Biochemist: A lone arginine sits among acidic side chains at this site on a Corynebacterium acyltransferase.

The target sequence is: MSHFVEVKQLKDMSALELHEVYKLRVGIFVNEQNTAYEEVDEIDALETTRHILIWNSPEKKEILGNIRVYEDEVEGKDVMRLGRVCVTEAERGTGLSKEMMQYTINWADETYPDKDLVLDARTPLVGWYEKFGFRQIAPEYPFADITLTPMMKLH

The starting minibinder is: QSELDGMSKAERKRFVQSQYRRAARRSGGKDPKLLEIFRKWLKGKIDDDDALEEILKFLEKYKP

Structure prediction before any mutation:
């Protein structure tokens, strides 16, 4: 619709763009959800990491949503790992999360056609990810102070 | 000698996390000593090499 989507490495963001991204992520994952582990970590700068950014317009005055994707490995198989999936509180229930996830899946399938997608879901969100074709691949497990369910979508 | 030699700081972070996920999945998420190692590493109380060395012991303990 009127949203503006970008895919960027960390190094290609302006300081103001980066400020918007981290304000969104810290506001949700640290302030709202009280996640007790390092939210801004070195993986943001990994060479293979791409940040899918949803802006309100091409002028990029407000970030609306964010996913990060990077190359990882599951039991010796190369995969693309999704994480830091969030939208602003104002966009909850608007369908933006679904559009952002579908965009990300399509982008990853086109860019890395030979790699499956993986993520670790907060357990209450497993059903939501299943709607996109993700399936649980192992029992839930602790990751720092939260419990996560590993999920995979075959290409 | 070190499996982390030649990796960037970001690559080390990714790799250690990947090995923790592998060990945690093999143990069914039920080994409190493995979790303690991971938490210490996340807080910077043990470095990448020491964390990996400990995690690899759990991978050997919980072979698939």
């Amino acid at each position: 619709m009127s949203h503006f989507v970008e895919v960027k490495q960390l190094k290609d963001m302006s300081a103001l763009e980066l400020h918007e991204v981290y304000k969104l992520r810290v506001g949700i994952f640290v302030n709202e959800q009280n996640t007790a582990y390092e939210e801004v970590d070195e993986i943001d700068a990994l060479e293979t990491t791409r940040h899918i950014l949803i802006w309100n317009s091409p002028e990029k005055k407000e970030i609306l949503g964010n996913i990060r994707v990077y190359e990882d490995e599951v039991e010796g198989k190369d995969v693309m790992r999704l994480g830091r999936v969030c939208v602003t509180e104002a966009e909850r229930g608007t369908g933006l999360s679904k559009e952002m996830m579908q965009y990300t899946i399509n982008w990853a399938d086109e860019t890395y056609p030979d790699k499956d997608l993986v993520l670790d879901a907060r357990t209450p969100l497993v059903g939501w990810y299943e709607k996109f074709g993700f399936r649980q691949i192992a029992p839930e497990y602790p990751f720092a102070d939260i419990t996560l369910t590993p999920m995979m979508k075959l290409h | 000698q070190s499996e982390l030699d030649g990796m960037s700081k970001a690559e080390r972070k990714r790799f250690v996390q990947s090995q923790y996920r592998r060990a945690a999945r093999r143990s069914g998420g039920k080994d409190p000593k493995l979790l303690e190692i991971f938490r210490k590493w996340l807080k910077g109380k043990i470095d990448d090499d020491d964390a990996l060395e400990e995690i690899l012991k759990f991978l050997e303990k919980y072979k698939p």

How do they meet?

Structural biologist: All structures and binding effects here are predictions, not measurements. That arginine is target Arg81. The binder's first helix presents lysines and arginines to the site's carboxylates, while its second lies against target Pro142, Phe143 and Ala144. Each mutant is compared with the baseline, the best design so far.

Biochemist: Does the binder mutant Arg26Tyr outperform the starting design?

Structural biologist: No, it is predicted to underperform. Arg26, on the first helix, forms a salt bridge with target Glu75, whereas neutral tyrosine finds no lasting partner. The lost charge pair probably matters.

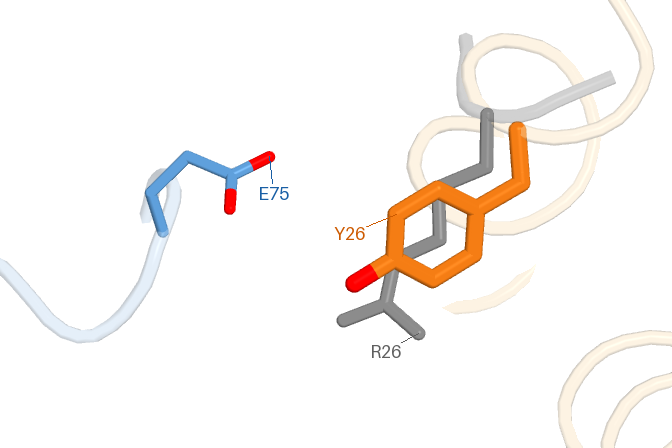
Arg26Tyr, with the old side chain gray, the new one orange and target Glu75 blue. These views use one predicted model apiece and draw its polar contacts as dashes; only those that persist from model to model count as bonds in the text.

Biochemist: How would you categorise its neighbour, Arg25Tyr?

Structural biologist: Strongly affinity-reducing, by prediction. Arginine pairs with target Asp120 and rests against Ala138 and Pro150. In this mutant the tyrosine touches only target Pro139, apparently too little compensation.

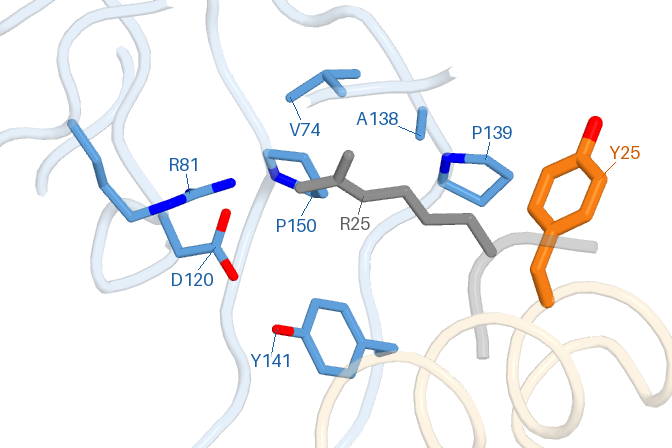
Arg25Tyr with target Arg81, Asp120, Ala138, Pro139 and Pro150.

Biochemist: Would Arg14Tyr + Arg26Thr + Gly28Ala outcompete the baseline?

Structural biologist: No, it is expected to lose heavily. The arginines normally pair with target Asp72 and Glu75, and the loop glycine grazes target Glu140. The mutant cannot be placed reliably; lost charge is a plausible cause, but no single substitution can be blamed.

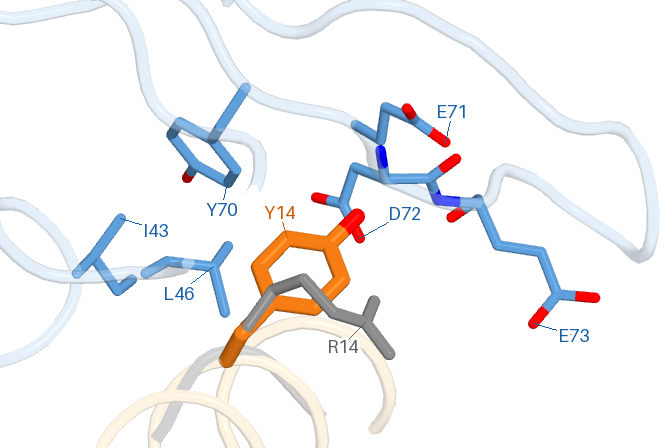
Arg14Tyr overlaid on the baseline pose, with target Ile43, Leu46, Tyr70 and Asp72.

Biochemist: Does Phe38His, on the second helix, bind better than the baseline?

Structural biologist: No, its computed binding is far worse. Either ring meets target Phe143, but the first helix loses some packing against target Glu42 and Leu46. The local contact alone doesn't explain the drop.

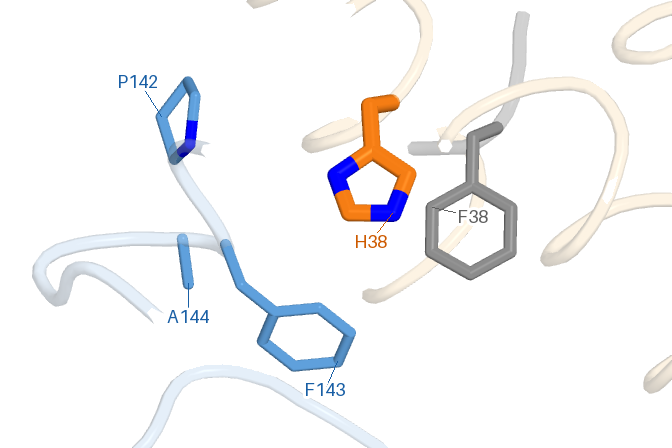
Phe38His with target Pro142, Phe143 and Ala144.

Biochemist: Is Arg14Lys affinity-enhancing, reducing or neutral?

Structural biologist: Sharply reducing, in the model. Lysine keeps the charge and hydrogen-bonds to the backbone of target Glu71, but gives up the salt bridge to target Asp72 and packing against Ile43. Arginine's longer reach and broad guanidinium group seem to matter.

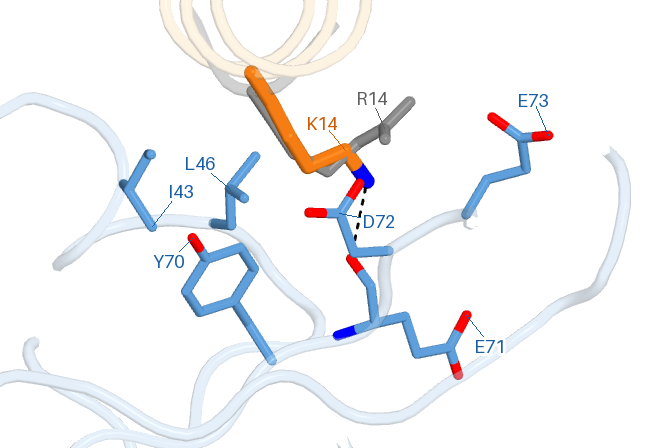
Arg14Lys with target Ile43, Leu46, Tyr70, Glu71 and Asp72.

Biochemist: Would Arg14Lys + Tyr20Phe + Arg25Lys beat the baseline to the target?

Structural biologist: No, it is predicted to lose badly, with no dependable bound arrangement. Though conservative, these first-helix substitutions remove the guanidinium groups that pair with target Asp72 and Asp120, and the hydroxyl that can bond to the backbone of target Pro142. Their shares of the loss are unclear.

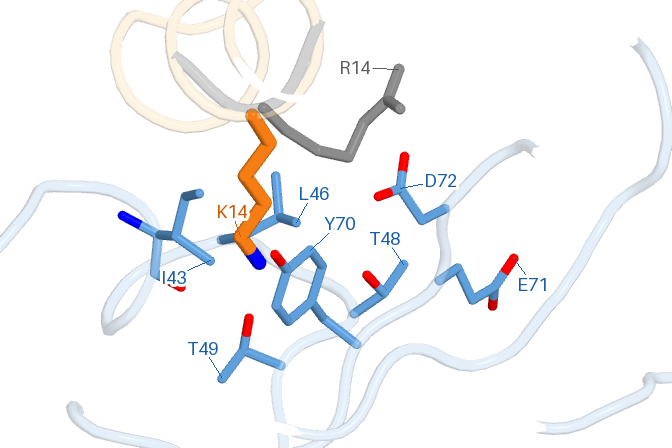
Arg14Lys overlaid on the baseline pose, with target Ile43, Leu46, Tyr70 and Asp72.

Biochemist: Does Gln19Arg outperform the baseline?

Structural biologist: Yes, it is predicted to. Glutamine has no steady partner, while arginine reaches from the first helix to pair with target Glu73. Binder Ser18 and Arg22 also engage that carboxylate, suggesting a small polar network. This mutant becomes the baseline.

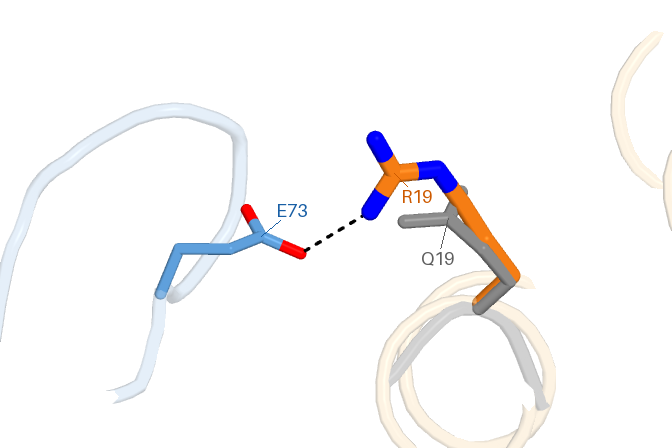
Gln19Arg with target Glu73.

Biochemist: With Arg19 in place, how would you classify Phe38His?

Structural biologist: As affinity-reducing in the prediction. Histidine keeps the contact with target Phe143, but binder Tyr20 loses its own. The smaller, more polar ring may alter how neighbouring side chains pack.

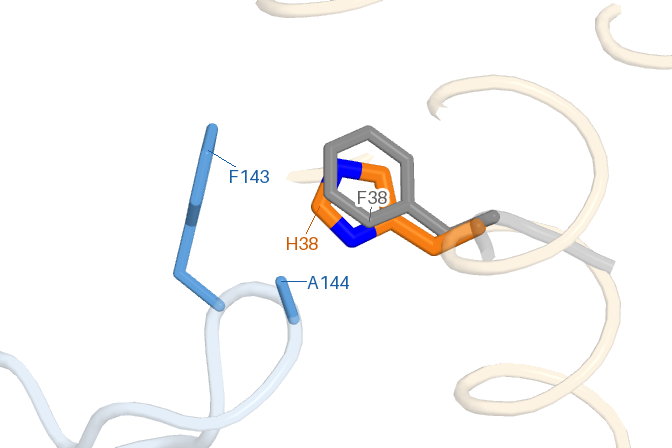
Phe38His with target Phe143 and Ala144.

Biochemist: Would Ala10Lys + Lys13Arg + Arg21Lys outcompete the baseline?

Structural biologist: No, it is expected to fall far behind. Along the baseline's first helix, Ala10 lies against target Glu42 and Leu46, Lys13 pairs with target Glu38 and Glu42, and Arg21 bridges target Asp72 and Asp120. The mutant's placement is too uncertain to show which contacts fail.

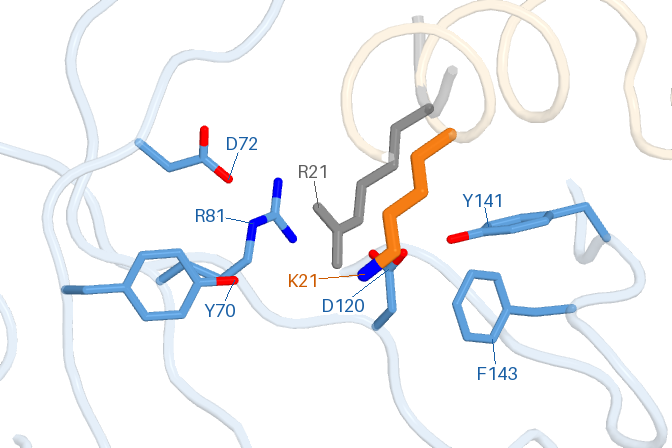
Arg21Lys with target Asp72, Arg81, Asp120 and Tyr141.

Biochemist: Does Arg19Glu bind better than the baseline?

Structural biologist: No, it underperforms greatly in the model. The salt bridge with target Glu73 gives way to neighbouring negative charges, and binder Arg26 loses target Glu75. Electrostatics would explain the order here: arginine, then glutamine, then glutamate.

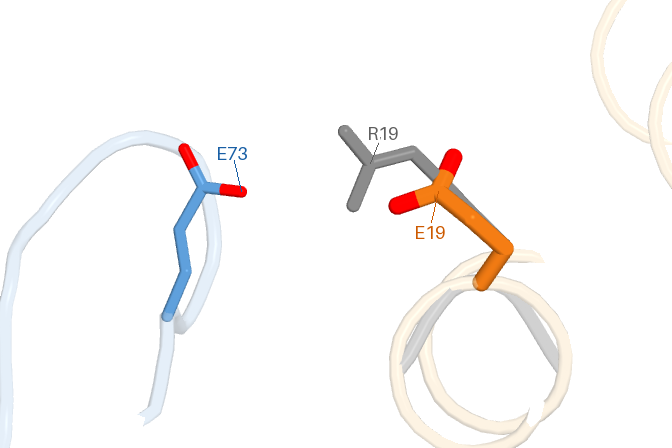
Arg19Glu with target Glu73.

Biochemist: Which category fits Ala24His?

Structural biologist: Strongly affinity-reducing, as computed. This first-helix alanine sits against target Tyr141. Histidine keeps that contact and bonds to the backbone of target Pro139, but binder Tyr20 loses its hold on target Tyr141 and Pro142. The extra bulk may crowd this patch.

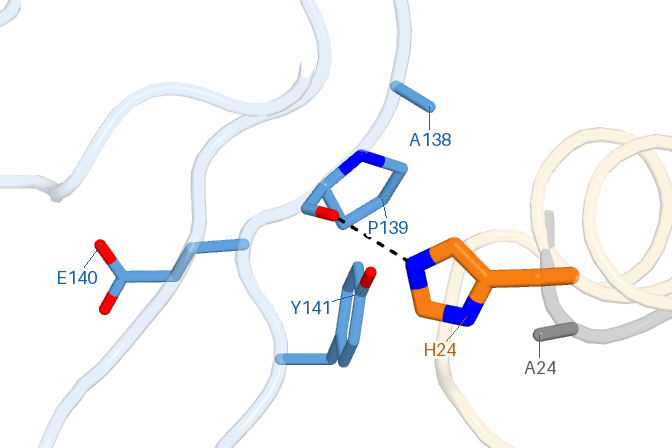
Ala24His with target Ala138, Pro139, Glu140 and Tyr141.

Biochemist: Would Gln17Ala win against the baseline?

Structural biologist: No, it is predicted to lose by a wide margin. From the first helix, glutamine only brushes target Asp41, Ile43 and Phe143, and alanine makes no lasting contact. Such faint contacts don't account for so large a loss.

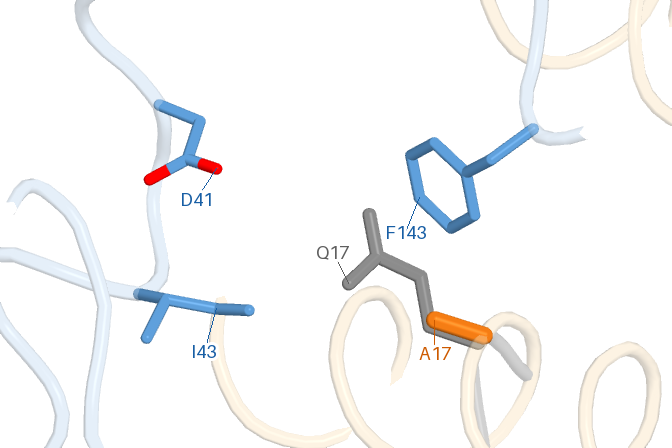
Gln17Ala with target Asp41, Ile43 and Phe143.

Biochemist: Does Ala10Lys + Ala24Val + Phe38Tyr outperform the baseline?

Structural biologist: No, its predicted binding is far poorer, and no trustworthy complex emerges. The original side chains meet target Glu42 and Leu46, Tyr141, and Phe143, respectively. Each replacement is larger, so crowding is possible, but their effects can't be separated.

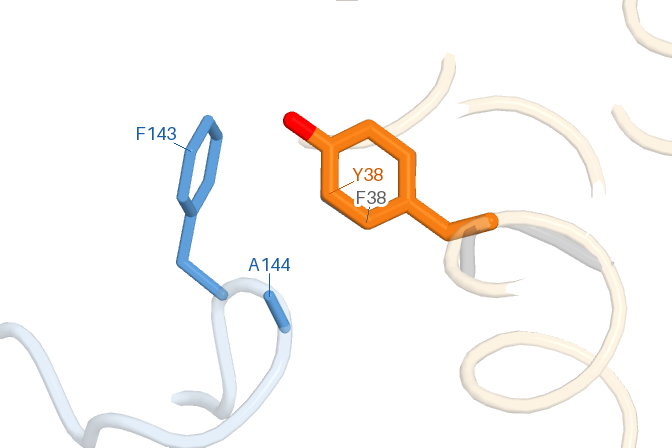
Phe38Tyr overlaid on the baseline pose, with target Phe143 and Ala144.

Biochemist: How would you categorise Ser18Thr?

Structural biologist: About affinity-neutral, by prediction. This first-helix serine hydrogen-bonds to target Glu73; threonine leans on that residue and bonds to target Asp72 instead. Either small hydroxyl side chain seems to serve, and the baseline keeps serine.

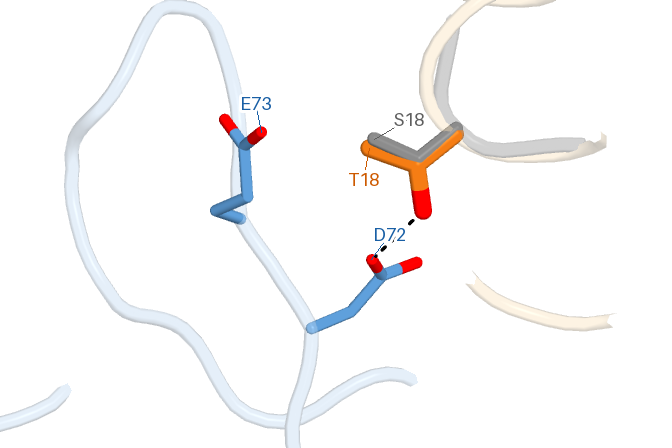
Ser18Thr with target Asp72 and Glu73.

Biochemist: Would Arg25Tyr + Ile37Ser + Phe38His outcompete the baseline?

Structural biologist: Yes, the prediction suggests it would. In this baseline, Arg25 merely rests on target Ala138. Tyr25 nestles among target Val74, Ala138, Tyr141 and Pro150 and hydrogen-bonds to Arg81 and Asp120, plausibly because a hydroxyl can both accept and donate. His38 retains target Phe143, and neither residue at second-helix position 37 holds a target contact.

Arg25Tyr and Phe38His each fare worse alone in their earlier settings, so context appears decisive, and no one substitution earns the credit. All three join the baseline.

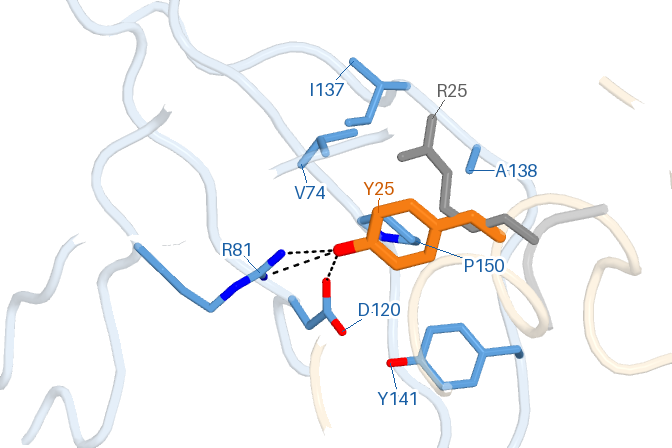
Arg25Tyr with target Val74, Arg81, Asp120, Ala138, Tyr141 and Pro150.

Biochemist: Does Arg21Asn outperform that baseline?

Structural biologist: No, it is predicted to underperform severely. Arginine bridges target Asp72 and Asp120 despite the nearby positive charge of Arg81. Short, neutral asparagine loses both bridges and only skims target Tyr141, which probably explains the drop.

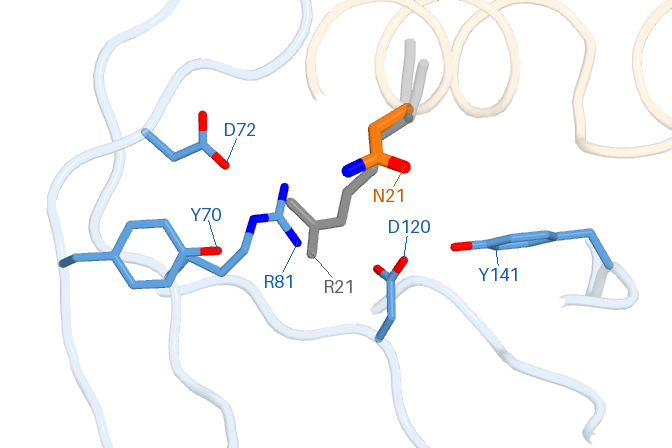
Arg21Asn with target Asp72, Arg81, Asp120 and Tyr141.

Biochemist: Which design is best overall?

Structural biologist: Gln19Arg + Arg25Tyr + Ile37Ser + Phe38His, predicted to bind far better than the start, with a confidently modelled interface.

Its sequence is: QSELDGMSKAERKRFVQSRYRRAAYRSGGKDPKLLESHRKWLKGKIDDDDALEEILKFLEKYKP

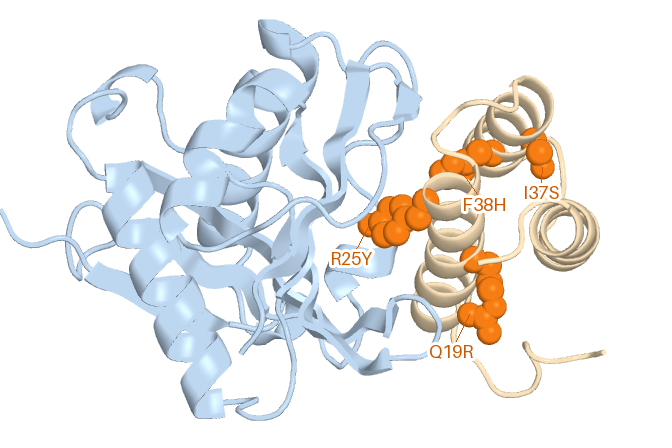
The whole complex, with the target pale blue, the binder pale orange and the side chains changed from the start as orange spheres.

Biochemist: What does this target want from a binder?

Structural biologist: The predictions favor a helix with positive charges placed to reach particular carboxylates. Binder Arg14 and Arg21 share target Asp72, with Arg21 also reaching target Asp120. Binder Arg19, Arg22 and Arg26 cover target Glu73 and Glu75, while binder Lys9 and Lys13 meet target Glu42.

They also favor a small hydroxyl at binder position 18, glutamine at 17 and compact alanine at 24. On the second helix, Leu35, a ring at 38 and Leu42 cover target Pro142 and Phe143. Binder Tyr25 suits the pocket by target Arg81, but it and His38 are favored only in combination, alongside Arg19 and Ser37.

The predictions argue against shortening binder Arg14 or Arg21, removing the charge at 26, putting an acid at 19 or adding bulk at 24. They also caution against judging a combination by its separate substitutions.